A minibinder against a Nocardia CdiI immunity protein

The starting design was a 75-residue minibinder modelled against a CdiI immunity protein domain-containing protein from Nocardia. It sat on the target through its first helix, its fourth strand and the loops flanking that strand.

Target sequence: MLCMIYPSGNSATRVAQLANIPHENWMQDWPVEVSDPERLDDFARLLLAHKSDWELSYWLLDLVLDSAESHLATTAAQDDPPERTQQLIDTLVAVYEATRAPAIAERLEYWADLENSDPGEMFRVSPLVREARRRVVAQ

Starting design: MARTYPYNDRHYFEAEYLEDERGPYYRLVLFDADGEPVFERPISRKRALSEESDAEAESLVRRAKHFLKERQPDL

On the binder's helix, Arg63 formed salt bridges with target Asp29, Asp62 and Asp66, while His66 lay against target Tyr110 and Phe123. The strand ran past target Val32, Glu33 and Ser35. All structures and changes in binding described here were predicted by computer, with nothing measured at the bench.

1. Ile43→Tyr, in the binder's strand, lowered predicted affinity. Ile43 had only grazed target Gln28, Asp29 and Glu33, and the variant could not be placed reliably on the target. The larger ring may have lacked room, though the contacts did not establish this. The starting design remained the incumbent, the best so far.

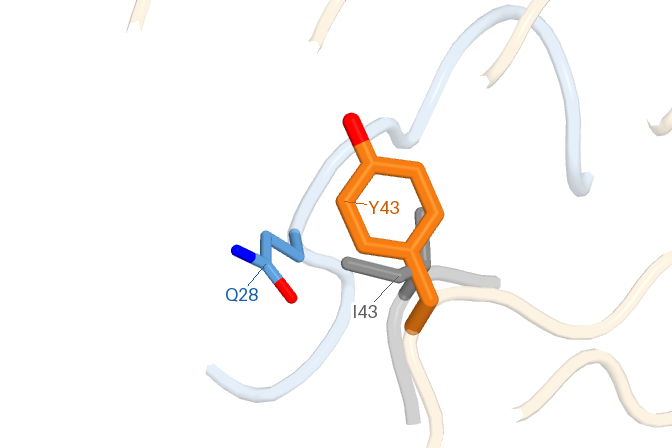
Ile43→Tyr near target Gln28, with the old side chain in gray, the new one in orange and the target in blue. Each close-up shows one of several predicted models, with close polar atoms joined by dashes; a bond that most other predictions lack is treated as absent in the text.

2. Glu56→Asn and His66→Val, both in the helix, together underperformed badly in silico. Glu56 had rested on target Thr74, and His66 had met target Tyr110 and Phe123 while hydrogen bonding to Asp113. No dependable binding arrangement emerged. Losing the histidine's ring and polar bond was a plausible cause, but the substitutions were not tested separately.

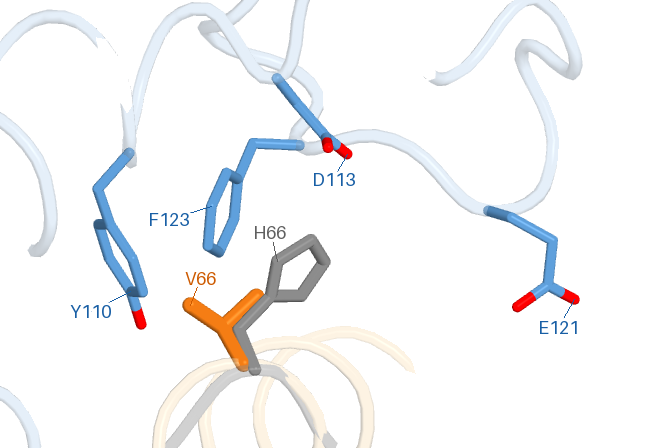
His66→Val, overlaid on the earlier design's pose, with target Tyr110, Asp113, Glu121 and Phe123.

3. With Arg62→Val in the helix, the modelled interaction got much stronger. The arginine had hydrogen bonded to the backbone of target Pro119, Gly120 and Met122, but lay close to the like charge of target Arg124. Valine instead packed against target Met122 and Phe123. Nonpolar contact and relief from repulsion probably outweighed the lost bonds. This variant became the incumbent.

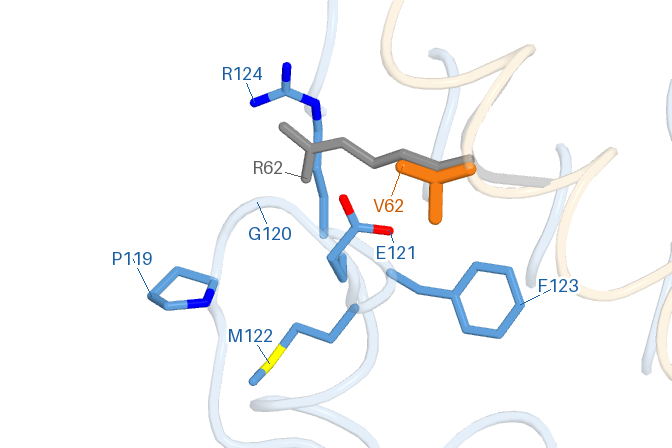
Arg62→Val beside the target loop from Pro119 to Arg124.

4. Ser59→Asp, a helical turn away, had a strongly negative predicted effect. Serine's hydrogen bond to target Arg124 became a salt bridge, but the new carboxylate also sat near target Glu69. Other contacts lapsed, including that of binder Arg63 with target Trp111. Repulsion between the acids may have cost more than the bridge returned.

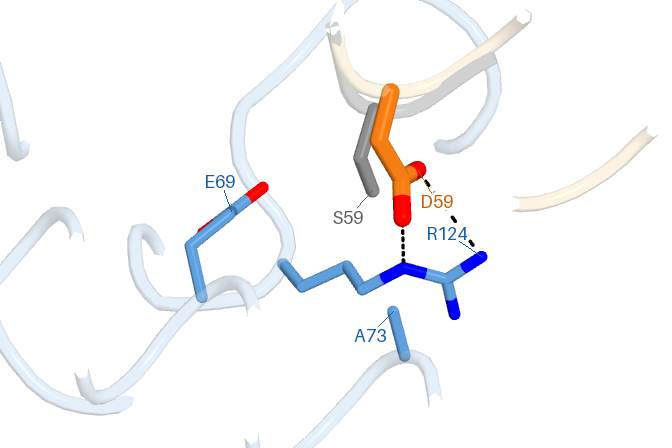
Ser59→Asp with target Glu69, Ala73 and Arg124.

5. Phe39→Tyr, in the loop before the strand, left predicted affinity about the same. Phenylalanine had just brushed target Gln28, and tyrosine found no lasting partner, suggesting a peripheral position. The substitution was not kept.

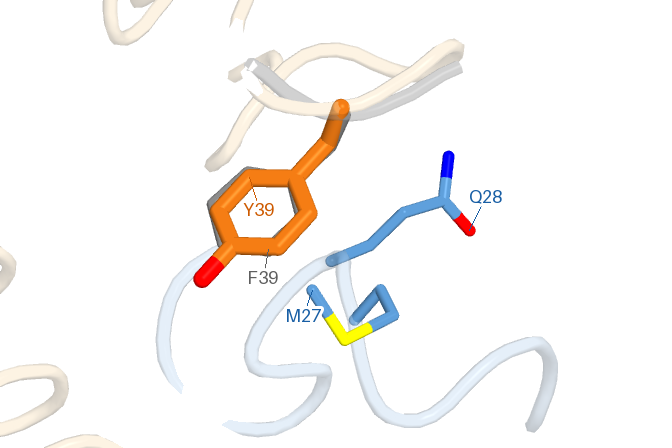
Phe39→Tyr with target Met27 and Gln28.

6. The variant with Arg41→Glu in that loop and Lys46→Arg in the strand was predicted to bind far worse. Glu41 kept a backbone hydrogen bond to target Gln28 but gave up arginine's contacts with target Asn25 and Trp26. Lys46 had hydrogen bonded to target Ser35, whereas Arg46 held no stable contact. Either change, or both, could have been responsible.

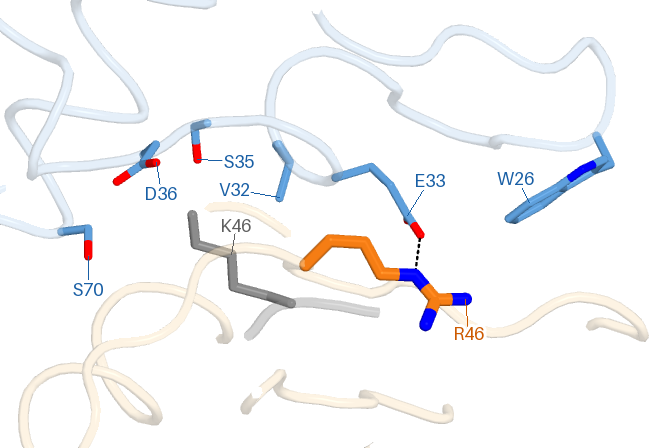
Lys46→Arg with target Trp26, Val32, Glu33, Ser35, Asp36 and Ser70.

7. Phe67→Asn, in the helix, outperformed the incumbent in silico. The ring had leaned on target Gln28 and Asp29, while the amide hydrogen bonded to target Asp29 and Tyr110. This polar patch appeared to suit a hydrogen-bonding partner better than a hydrocarbon, even though binder Arg41 and Pro42 lost their backbone bonds to target Gln28. Asn67 was carried forward with Val62.

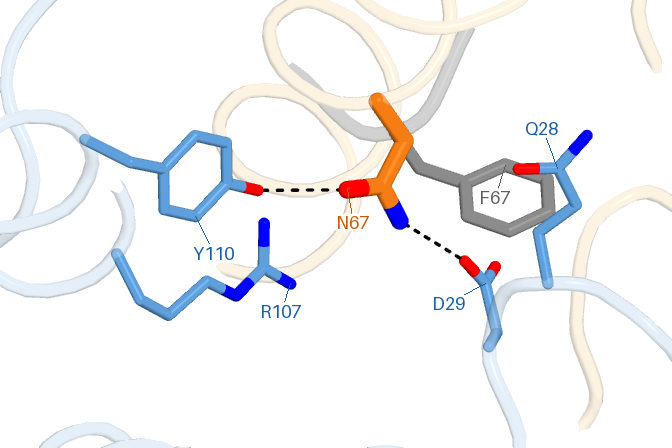
Phe67→Asn among target Gln28, Asp29, Arg107 and Tyr110.

8. After Arg45→Ile in the strand and Glu56→Val in the helix, predicted affinity was higher. Ile45 retained a backbone hydrogen bond with target Glu33 and added packing against it. Val56 only skimmed target Ala73 and Thr74, where glutamate had rested on the latter. Nearby, binder Arg47 gained a backbone hydrogen bond and a salt bridge with target Glu33, and binder Lys46 reached target Ser70, while binder Leu49 lost its packing. The strand may have settled more favorably, but neither substitution could be credited alone. Both joined the incumbent.

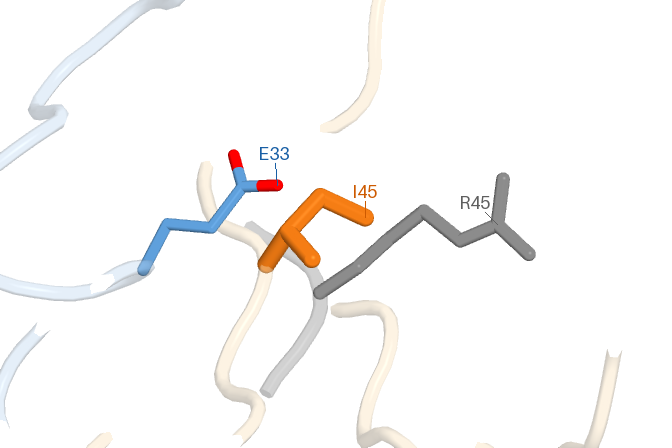
Arg45→Ile next to target Glu33.

9. The predicted effect of Arg41→Ser was neutral. Arginine's hydrogen bond to the backbone of target Trp26 disappeared, and serine made no persistent contact. That loop bond evidently contributed little, and the incumbent stood.

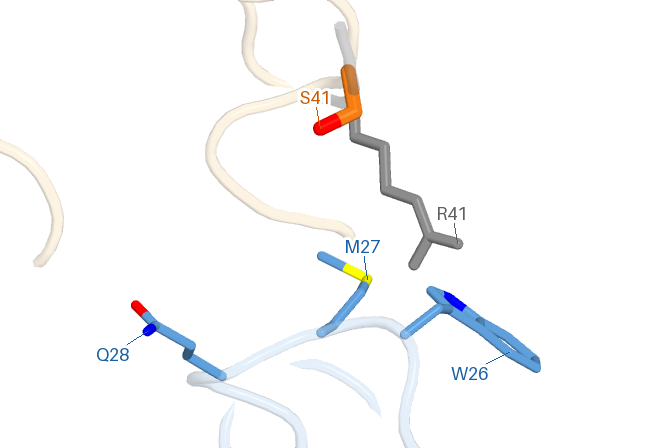
Arg41→Ser with target Trp26, Met27 and Gln28.

10. Arg41→Leu performed on a par with the incumbent in silico. Leucine traded the bond to target Trp26 for a glancing contact with target Gln28. With small polar and nonpolar replacements both tolerated, the position seemed permissive. Arg41 was retained.

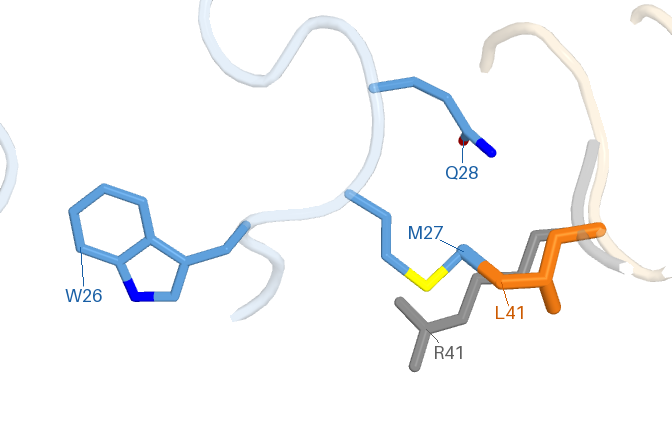
Arg41→Leu with target Trp26, Met27 and Gln28.

11. Ser59→Arg and Val62→Tyr, neighbors on the helix face, made the modelled interaction far weaker. Ser59 had hydrogen bonded to target Glu69 and Arg124, and Val62 had fitted against target Glu121, Met122 and Phe123. The variant's placement was too uncertain to give new contacts. Crowding by either larger side chain, or repulsion from target Arg124, might explain the loss.

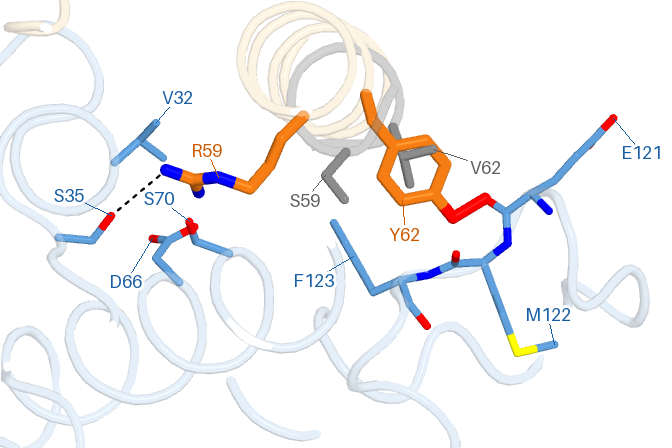
Ser59→Arg and Val62→Tyr with target residues including Asp66, Ser70, Glu121, Met122 and Phe123.

12. Arg47→Leu, just past the strand, sharply lowered predicted affinity. Arginine had held target Glu33 through packing, a salt bridge and a backbone hydrogen bond, and leucine kept none of these. Binder Ile45 and Lys46 also lost their bonds to the target's backbone, suggesting that Arg47 helped hold the whole segment in place.

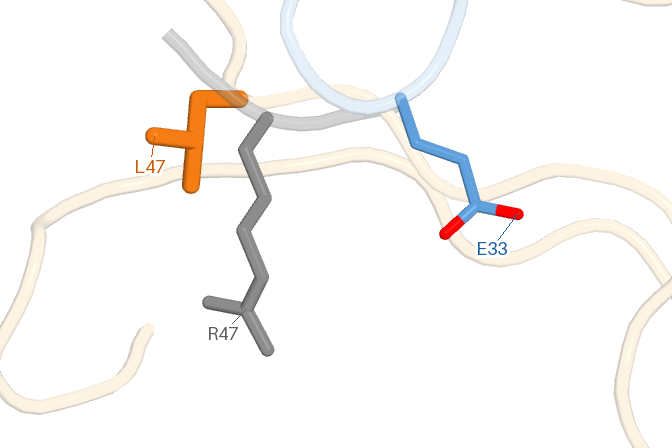
Arg47→Leu next to target Glu33.

13. Lys46→Arg, this time alone, underperformed in silico. Arginine kept the hydrogen bonds to target Ser70 and the Ser35 backbone, and added packing on target Val32, but missed the Ser35 side chain. Binder Glu58 also lost its salt bridge with target Arg124. Lysine's compact amine probably fitted between the serines better than a broad guanidinium, consistent with step 6.

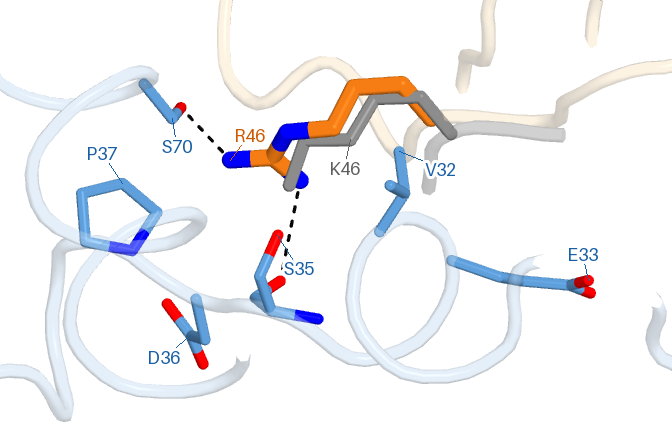
Lys46→Arg with target Val32, Glu33, Ser35, Asp36, Pro37 and Ser70.

14. Ile43→Ser, in the strand, made no appreciable difference to predicted binding and was not adopted. Both side chains scarcely reached target Asp29. Taken with step 1, this suggested that the position tolerated shrinking more readily than added bulk.

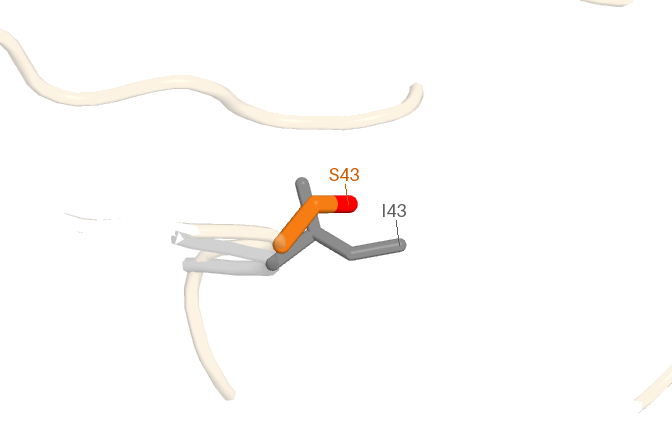
Ile43→Ser, with no target residue near enough to be drawn.

15. With Asn67→Leu in the helix, the design was predicted to bind much worse. Leucine lay against target Asp29 but could not reproduce the hydrogen bonds to it and to target Tyr110. Binder Arg71 also lost its salt bridge with target Asp29. Since leucine is close to asparagine in size, the gain in step 7 probably owed more to polarity than to removing a bulky ring.

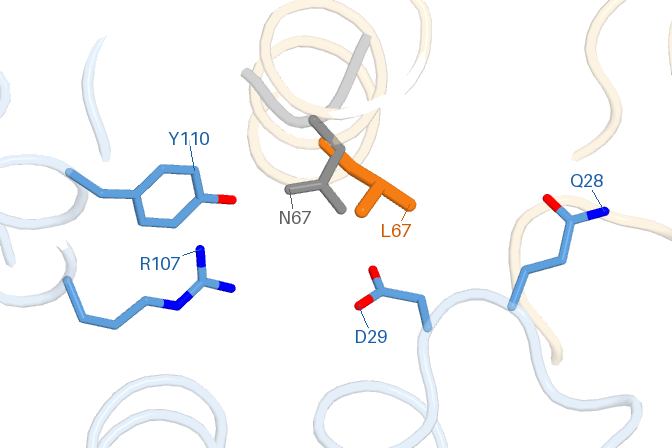
Asn67→Leu among target Gln28, Asp29, Arg107 and Tyr110.

16. For Arg41→Ile in the loop with His66→Trp in the helix, the predicted effect was strongly negative. Ile41 packed against target Gln28 instead of bonding to Trp26. Tryptophan kept histidine's contacts with target Tyr110, Asp113 and Phe123, including the hydrogen bond, so the contacts did not explain the drop. The earlier tolerance at binder position 41 cast suspicion on the larger ring, without isolating it.

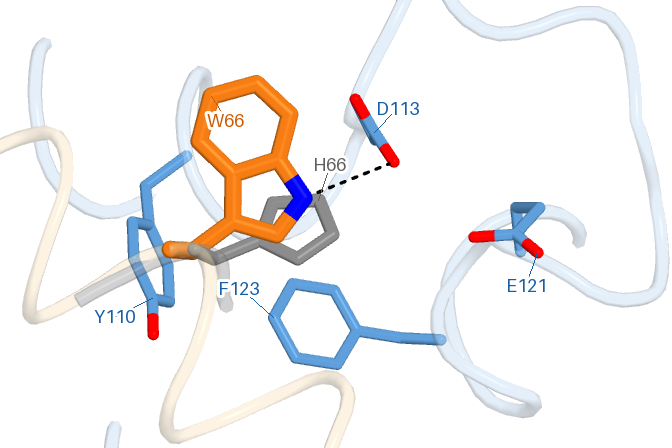
His66→Trp with target Tyr110, Asp113, Glu121 and Phe123.

17. Arg63→Leu, in the helix, greatly weakened the modelled interaction. Leucine still touched target Val32, Tyr110 and Phe123, but lost the salt bridges to target Asp62 and Asp66, the hydrogen bond to Tyr110 and the packing on Trp111. Binder Asn67 and Glu70 lost polar contacts too. Nonpolar packing apparently could not replace a positive charge at this acidic site.

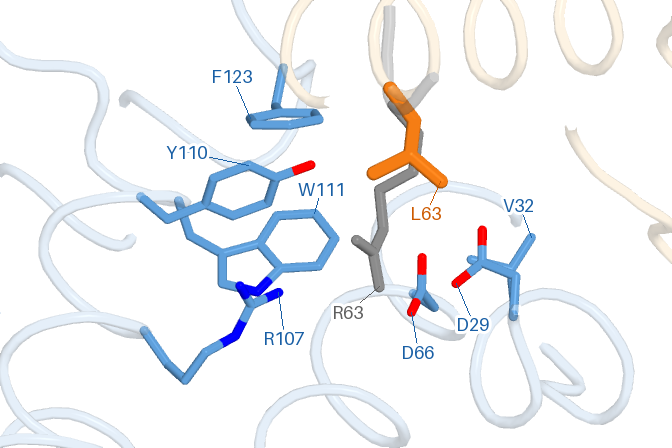
Arg63→Leu with target residues including Val32, Asp66, Tyr110, Trp111 and Phe123.

The best design overall was the incumbent from step 8, carrying Arg45→Ile, Glu56→Val, Arg62→Val and Phe67→Asn. It was predicted to bind far better than the start, and its interface was modelled with confidence.

Final design: MARTYPYNDRHYFEAEYLEDERGPYYRLVLFDADGEPVFERPISIKRALSEESDAVAESLVVRAKHNLKERQPDL

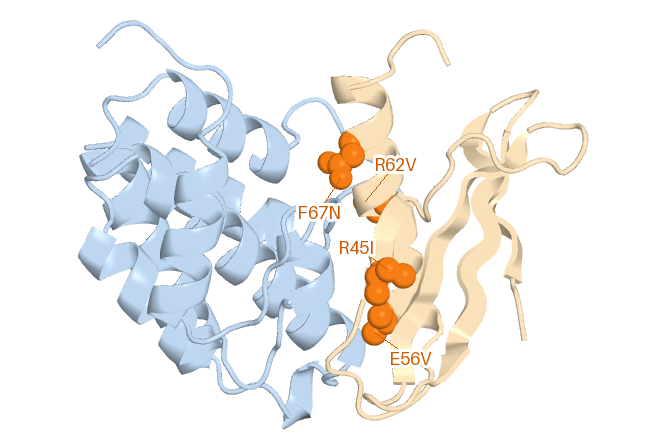
The final complex, with the target in pale blue, the binder in pale orange and side chains that differ from the start as orange spheres.

Along the binder's helix, the predictions favored arginine at 63 to pair with target Asp62 and Asp66, a compact nonpolar valine at 62 against target Met122 and Phe123, and a hydrogen-bonding asparagine at 67 facing target Asp29 and Tyr110. They also favored a small, neutral serine at 59 between target Glu69 and Arg124. Histidine at 66 appeared worth keeping, though it was changed only in paired substitutions. Along the strand and following loop, they favored lysine at 46 for target Ser35 and Ser70, and arginine at 47 for target Glu33. Binder Ile45 and Val56 were supported only as a pair.

The predictions argued against an acid at binder position 59, arginine at 46 or 62, tyrosine at 43, and nonpolar replacements at 47, 63 or 67. Single substitutions at loop positions 39 and 41 offered no predicted gain. Overall, the modelled target preferred charged or hydrogen-bonding partners for its acidic residues, and modest nonpolar packing beside its Met122 and Phe123.